A threonine on a helix, tucked against the binder's CDR2 loop, is the landmark of this site, which also takes in hydrophobic loop residues and an acidic helix. The target is a predicted phosphoribosyltransferase from Prochlorococcus, and the binder is a nanobody.

Target sequence: MRLLSWEEFNSCVQKIAYLCRDKDFSGVYGVPRGGLCLAVSISHILRIPFLQDPAPNSLVVDDVYETGLTLDTFREIPDVTAFVWLSKVECGWWNAIEVCAPEEWIVFPWEEPLFAKEEEEFYRLNRN

Starting nanobody: EVQLVESGGGVVQPGGSLRLSCAASGFIFSEYVMAWYRQAAGIERELIASINWLDYTIYVDSVKGRFTISRDNSENTMYLQMNSLRAEDTGLYYCARSLGRRYGFLNWGQGTLVTVSS

A model of the two together, with the target as the first chain:
Amino acid sequence: MRLLSWEEFNSCVQKIAYLCRDKDFSGVYGVPRGGLCLAVSISHILRIPFLQDPAPNSLVVDDVYETGLTLDTFREIPDVTAFVWLSKVECGWWNAIEVCAPEEWIVFPWEEPLFAKEEEEFYRLNRN
Amino acid sequence: EVQLVESGGGVVQPGGSLRLSCAASGFIFSEYVMAWYRQAAGIERELIASINWLDYTIYVDSVKGRFTISRDNSENTMYLQMNSLRAEDTGLYYCARSLGRRYGFLNWGQGTLVTVSS
């Protein structure tokens, strides 16, 4: 179990904002719920709208890419850019601050560690 | 209790069409990514199409242009319209729900069999 701190979160959002600084995005959309903290912070840093829905030429953010079942549904939005904090696989059409091992269990700063531990145990016992 | 019930499978000739349905209950249907998976004999289930809560869709290349995923939130039902069917489309078709979690948990239906043969 790897616990991410709020300090690491701040570092993550600053890196995303820096890497995205030269493109005029229509706004940022956070994939609910895990992407919302990232999206709010990036909206303030880049001074771009916080979007209720993704749009052409928007930045779409999420906490982690694992299977792509959710994030890939946004792939065909015109001129969309996607960023995640962590990717469990080598990046394809999306971008990540870090690529991590597929089996690594990540606990984000906004999550409750006790509940995350219970979910990890359930997942490991019931993995598809 | 989450339940996903597939229907609409059957035997069809190459070039034919079928419409699959997935009736959902036990959760707020409109808030989830829904997907169709296919399992041919002797291989693992593969994702073929998905649709999110904003009706954005993705398809694997082998079905693009032939299959259309859709959802009706008022009926808690997802559909797969399958046109220009080929022998390679034969398999067991599963409805699946994402739990909306980063850990890949899915709920599955029982499957509906599609056979494409002369």

All structures and binding outcomes here come from computational prediction, not measurement. Numbering is sequential along each chain rather than by an antibody scheme. Mutations are always in the binder, and each variant is built on and compared with the running best.

Ile58 in CDR2 rests against target Thr73, Arg75 and Glu76. In the computational model, does Ile58→Phe tighten or loosen the complex?

It tightens the modelled complex and is carried forward. The ring lies on target Asp72 and Thr73, perhaps covering this helix better, while binder Arg102 gains a salt bridge to target Glu119.

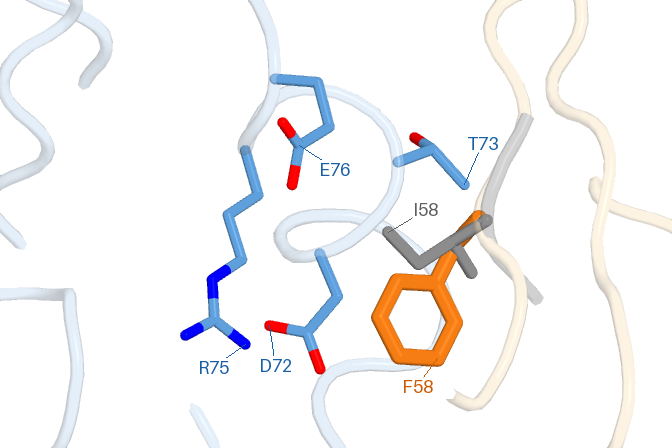
Ile58→Phe, with the old side chain gray, the new one orange, and target Asp72, Thr73, Arg75 and Glu76 blue. In every panel, a dashed line is a polar contact in that particular model; only those that persist from model to model count as bonds in the text.

Tyr103 in CDR3 contacts target Glu66 and Trp105 and hydrogen-bonds to the target's Ile106 backbone. Does Tyr103→Gly weaken binding?

No, predicted binding looks about the same, and the running best stands. Glycine only grazes target Glu66 and Thr67, suggesting that the ring contributes little in this arrangement of the loop.

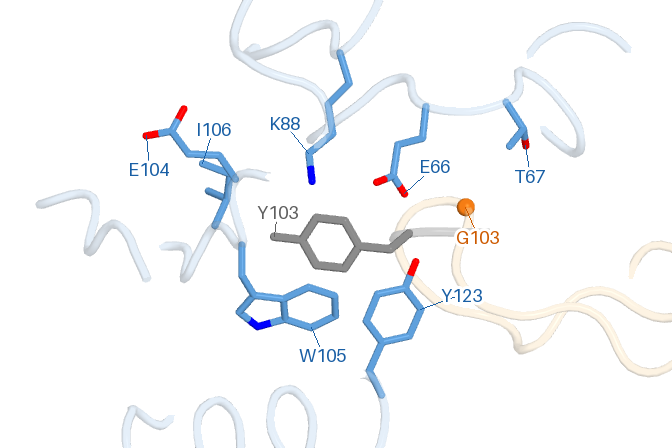
Tyr103→Gly near target Glu66, Thr67, Trp105 and Ile106.

Ser50 in CDR2 brushes target Leu69 and Thr73, while Gly100 in CDR3 has no lasting contact. Do Ser50→Val and Gly100→Ser hurt binding?

No, they are predicted to help, and both are kept. Val50 settles against those same residues, plausibly a better hydrophobic fit. Ser100 finds no steady partner, but binder Arg101 now bonds to target Asp62 and the Pro32 backbone, so either mutation could contribute.

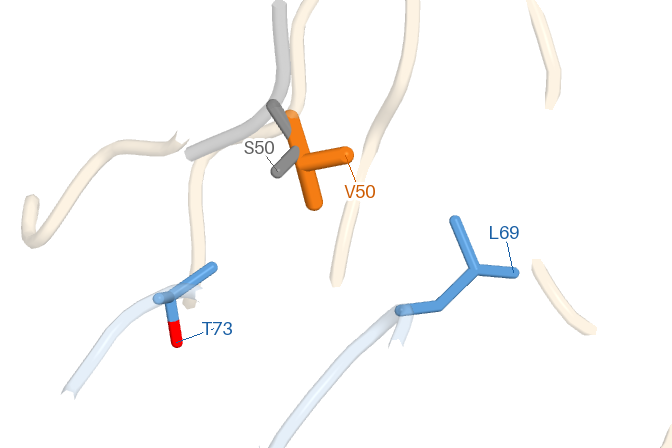
Ser50→Val beside target Leu69 and Thr73.

In CDR2, Val50 contacts target Leu69 and Thr73, Tyr56 lies against target Pro54, Thr73, Phe74 and Ile77, and Thr57 skims target Thr73. Were the binder to carry Val50→Thr, Tyr56→Met and Thr57→Ser, how would it fare?

It is predicted to be on par with the running best, which stays. Thr50 hydrogen-bonds to the target's Leu69 backbone, Met56 keeps the tyrosine's partners except Pro54, and Ser57 remains peripheral. Small gains and losses may cancel.

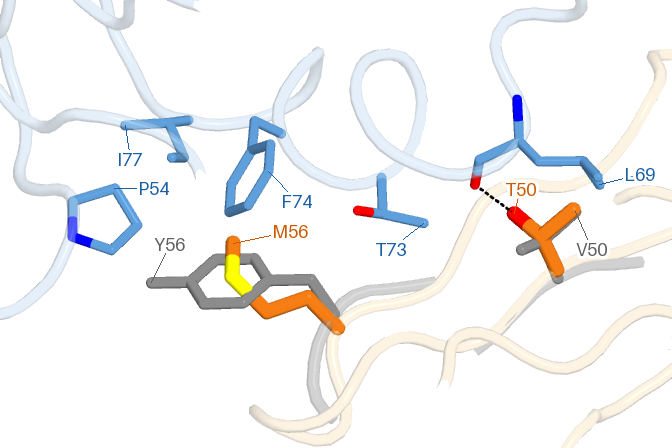
Tyr56→Met and Val50→Thr with target Pro54, Leu69, Thr73, Phe74 and Ile77.

In CDR3, Ser98 lacks a steady partner, Arg101 bonds to target Asp62 and the Pro32 backbone, and Phe105 leans on target Tyr123. Is binding diminished in the variant with Ser98→Val, Arg101→Ser and Phe105→Val?

No, predicted binding is enhanced, and this becomes the running best. Val98 meets target Leu69, Ser101 hydrogen-bonds to target Asp62, and Val105 makes only glancing contacts. Binder Tyr103 leaves target Glu66 and Ile106, while the binder's Gly104 backbone bonds to target Tyr123. The loop seems to reseat, though no single mutation can be credited.

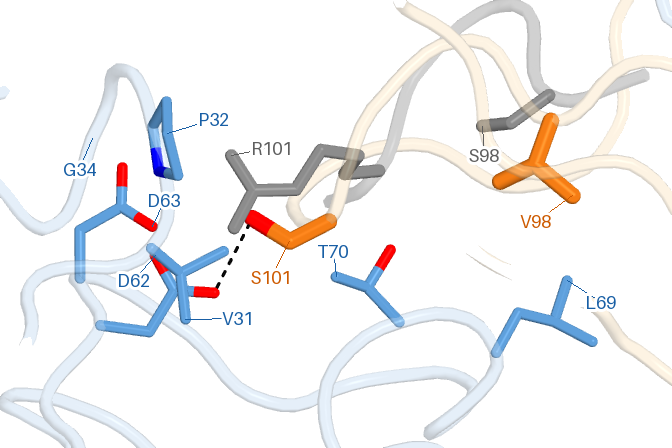
Arg101→Ser and Ser98→Val near target Pro32, Asp62, Leu69 and Thr70.

Phe58 covers target Asp72 and Thr73, and Gly104 makes its backbone bond to target Tyr123. Do Phe58→Ala and Gly104→Pro tighten or loosen the modelled complex?

They loosen it greatly in the model. Ala58 retains only Asp72, and Pro104 trades the bond for contact with target Asn126 and Arg127. Both the missing aromatic ring and proline's constrained backbone could be costly.

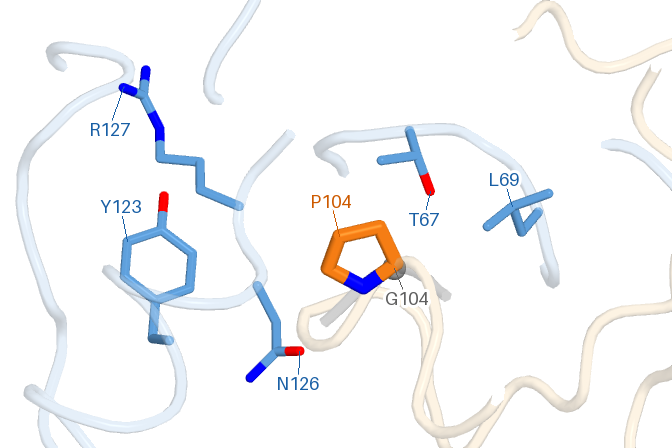
Gly104→Pro near target Tyr123, Asn126 and Arg127.

Tyr103 now lies along target Glu119, Glu120 and Tyr123, hydrogen-bonding to Glu120. Does Tyr103→Arg weaken binding?

Yes, predicted binding falls sharply. Arginine forms salt bridges with both glutamates, but binder Gly104 loses its bond, and binder Val33 and Trp53 lose some packing. Complementary charge apparently cannot replace the tyrosine's fit.

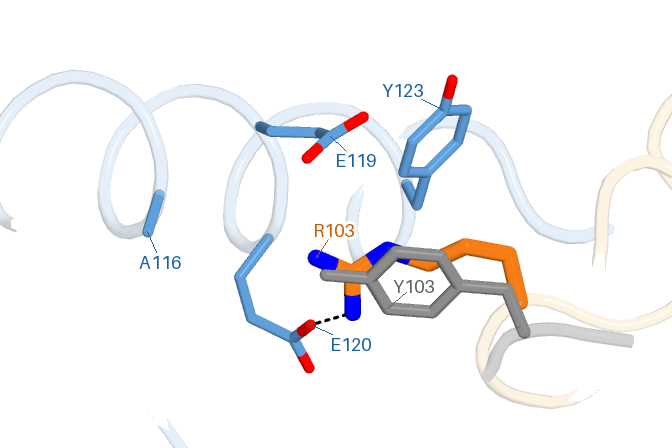
Tyr103→Arg beside target Glu119, Glu120 and Tyr123.

Thr57 skims target Thr73, Tyr103 sits on the target's acidic helix, and Leu106 in CDR3 contacts target Tyr123 and Asn126. Do Thr57→Val, Tyr103→Thr and Leu106→Tyr hurt binding?

Yes, they are predicted to hurt it. Val57 stays peripheral, while Thr103 and Tyr106 both shift to target Phe122. A poorer hold around target Tyr123 may be responsible.

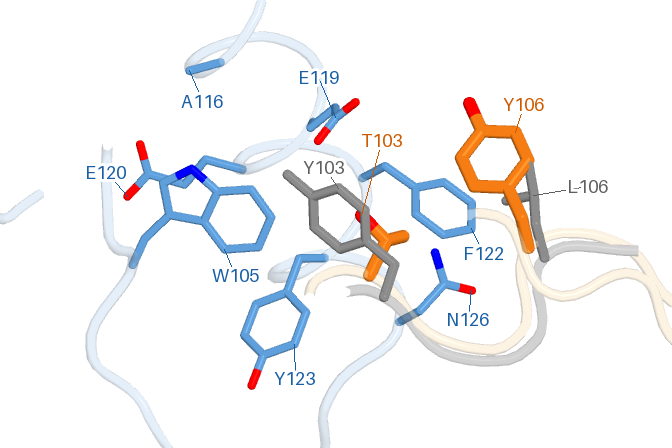
Tyr103→Thr and Leu106→Tyr with target Glu120, Phe122, Tyr123 and Asn126.

Asn52 in CDR2 nestles against target Thr73 and Phe74, hydrogen-bonding to the threonine. Were the binder to carry Asn52→Ser, how would it fare?

It is expected to fare far worse than the running best. No reliable placement emerges, so the new contacts are unknown, though serine may be too short to do the amide's job.

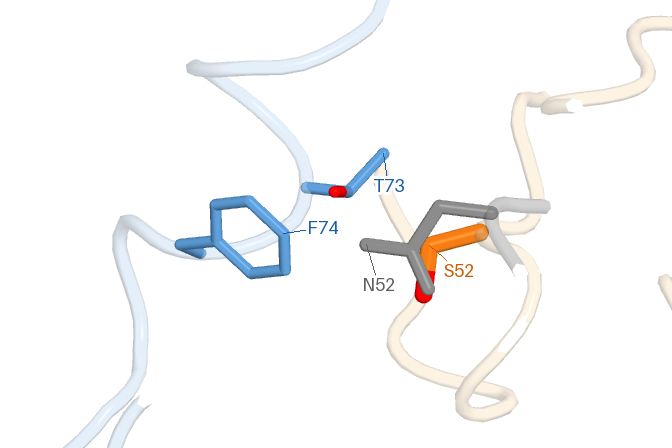
Asn52→Ser with target Thr73 and Phe74.

Asn52 bonds to target Thr73, while Leu99 and Leu106 in CDR3 both touch target Tyr123. Is binding diminished in the variant with Asn52→Asp, Leu99→Ile and Leu106→Ile?

Yes, predicted binding is greatly diminished. Asp52 and Ile99 keep the old contacts, and Ile106 swaps target Asn126 for Arg127 and Asn128. Binder Gly104 loses its bond, but the contacts hardly explain so large a drop. Burying aspartate's charge is one possible cost.

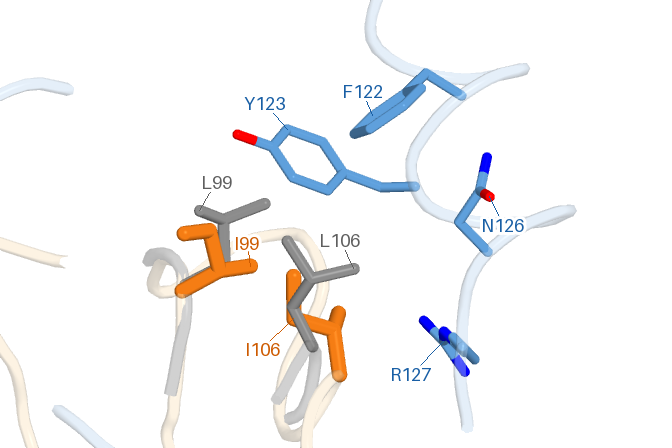
Leu106→Ile and Leu99→Ile near target Tyr123, Asn126 and Arg127.

Leu54 in CDR2 rests on target Asp53 and Pro54, and Tyr103 bonds to target Glu120. In the model, do Leu54→Asn and Tyr103→Trp tighten or loosen the complex?

They loosen the predicted complex severely, leaving its geometry uncertain. Lost hydrophobic contact, an oversized ring or both could be to blame.

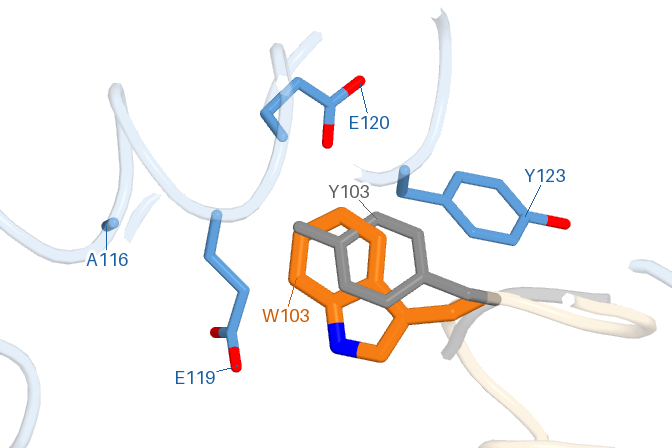
Tyr103→Trp with target Glu119, Glu120 and Tyr123.

Val105 grazes target Leu69, Tyr123 and Arg127, while Leu106 presses on target Tyr123 and Asn126. Do Val105→Leu and Leu106→Ala weaken binding?

Yes, computed binding is weaker. Leu105 reaches target Leu69 more fully, but Ala106 has no lasting contact and binder Gly104 loses its bond. Those losses probably outweigh the gain.

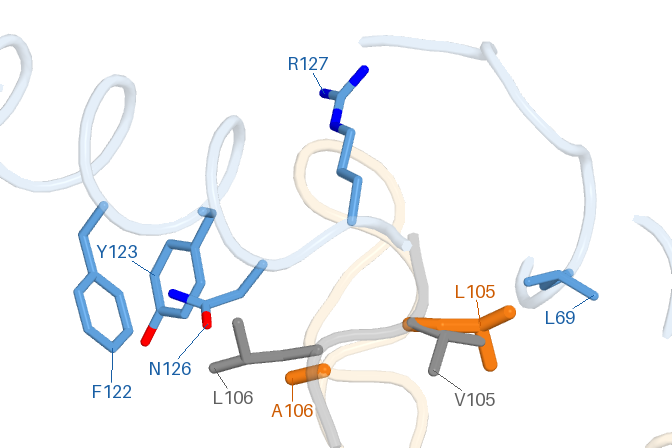
Val105→Leu and Leu106→Ala near target Leu69, Tyr123 and Asn126.

Val33 in CDR1 touches target Thr70. Does Val33→Ile hurt binding?

Yes, it hurts predicted binding. Isoleucine keeps that contact, but binder Ser101 and Gly104 lose their respective bonds to target Asp62 and Tyr123. The extra bulk may nudge CDR3 aside.

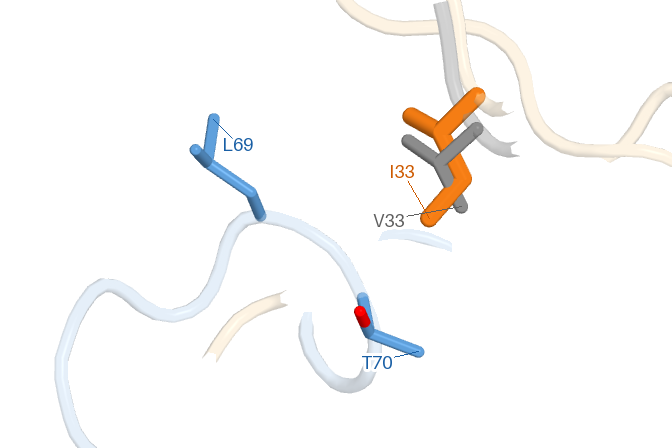
Val33→Ile beside target Leu69 and Thr70.

Tyr103 spans target Glu119, Glu120 and Tyr123. Were the binder to carry Tyr103→His, how would it fare?

The prediction puts it far below the running best. Histidine keeps only Tyr123, and binder Leu106 slips off target Asn126. In the reseated loop, the smaller ring seems unable to reach the glutamates.

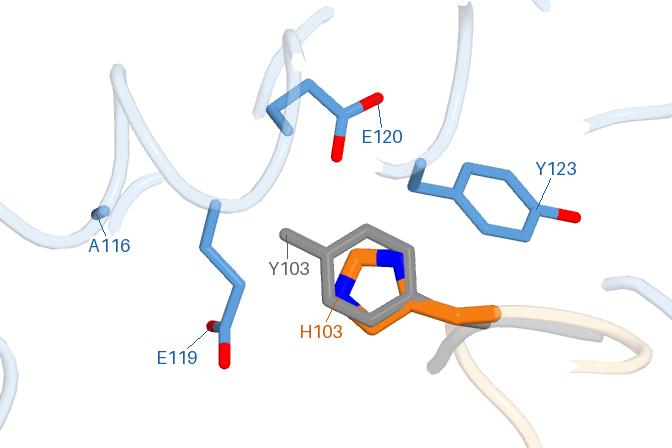
Tyr103→His near target Glu119, Glu120 and Tyr123.

Gly104 engages target Tyr123 through its own backbone. Is binding diminished in the Gly104→Ile variant?

Yes, predicted binding is much diminished, and the binder cannot be placed with confidence. As the proline variant also hints, this position may need glycine's small size or backbone freedom.

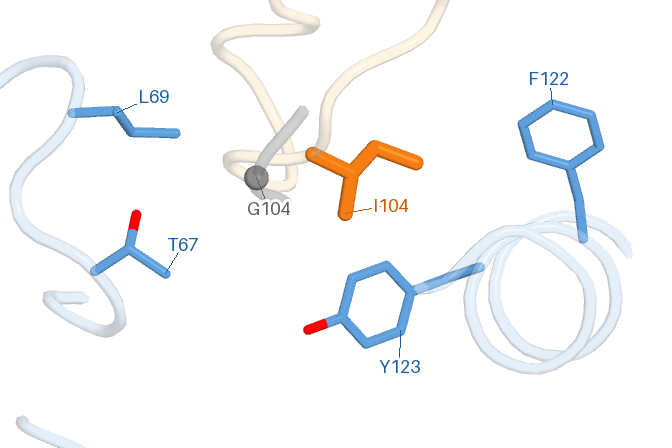
Gly104→Ile with target Thr67, Leu69, Phe122 and Tyr123.

Val98 sits against target Leu69. In the model, does Val98→Ala tighten or loosen the complex?

It loosens the modelled complex greatly. Alanine scarcely reaches the leucine, and binder Leu106 loses target Asn126. Valine's branched side chain probably fills a hydrophobic gap and steadies CDR3.

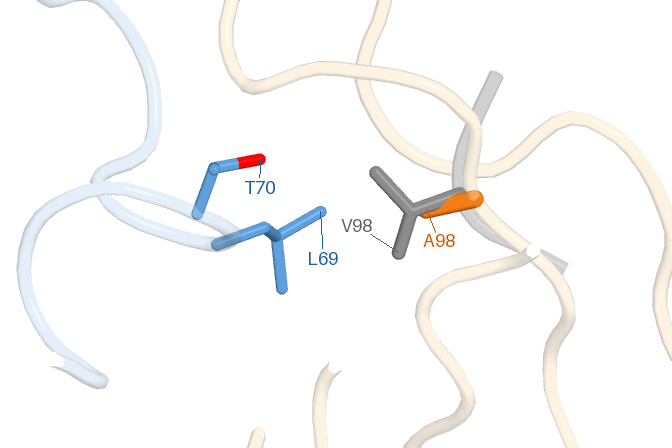
Val98→Ala beside target Leu69 and Thr70.

Asn52 bonds to target Thr73, which Thr57 skims. Arg102 in CDR3 contacts target Val64 and Phe108, bonds to the target's Ile106 backbone and pairs with its Glu111. Do Asn52→Trp, Thr57→Leu and Arg102→Met weaken binding?

Yes, predicted binding is far weaker, with no dependable arrangement of the complex. Tryptophan may crowd the helix and methionine cannot form the salt bridge, but the effects cannot be separated.

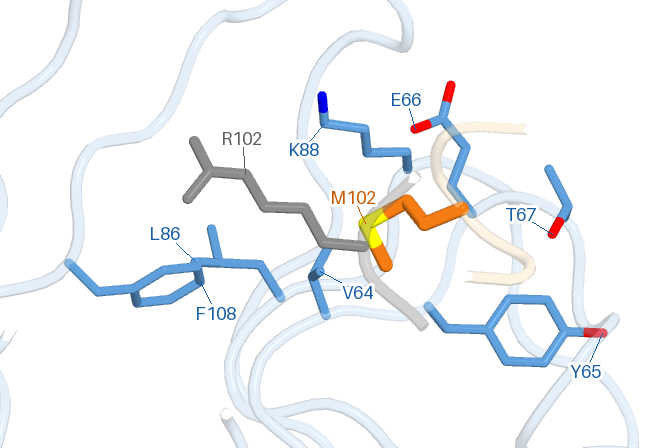
Arg102→Met, laid onto the earlier design's pose, near target Val64, Glu66 and Phe108.

The best design overall carries Ser50→Val, Ile58→Phe, Ser98→Val, Gly100→Ser, Arg101→Ser and Phe105→Val. It is predicted to bind far better than the start, with a confidently modelled interface.

Final sequence: EVQLVESGGGVVQPGGSLRLSCAASGFIFSEYVMAWYRQAAGIERELIAVINWLDYTFYVDSVKGRFTISRDNSENTMYLQMNSLRAEDTGLYYCARVLSSRYGVLNWGQGTLVTVSS

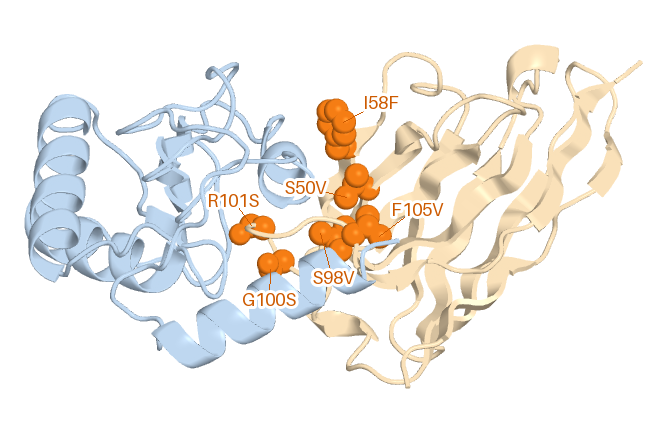
The final complex, with the target pale blue, the binder pale orange and side chains that differ from the start as orange spheres.

For this target, the predictions favor hydrophobic cover for its Leu69, supplied by binder Leu47, Val50 and Val98. Around target Thr73, they favor a neutral amide at binder position 52 and an aromatic ring at 58, while threonine at 50, methionine at 56 and serine at 57 are tolerated together.

In the final CDR3 arrangement, they favor tyrosine at 103 against the acidic helix, glycine at 104 and probably leucine at 106. Binder Ser101 and Arg102 supply polar partners for target Asp62 and Glu111, though neither is tested alone. The predictions argue against shrinking binder Asn52 or Val98, enlarging Val33 or Gly104, or trading Tyr103 for a positive charge simply because acidic residues lie nearby.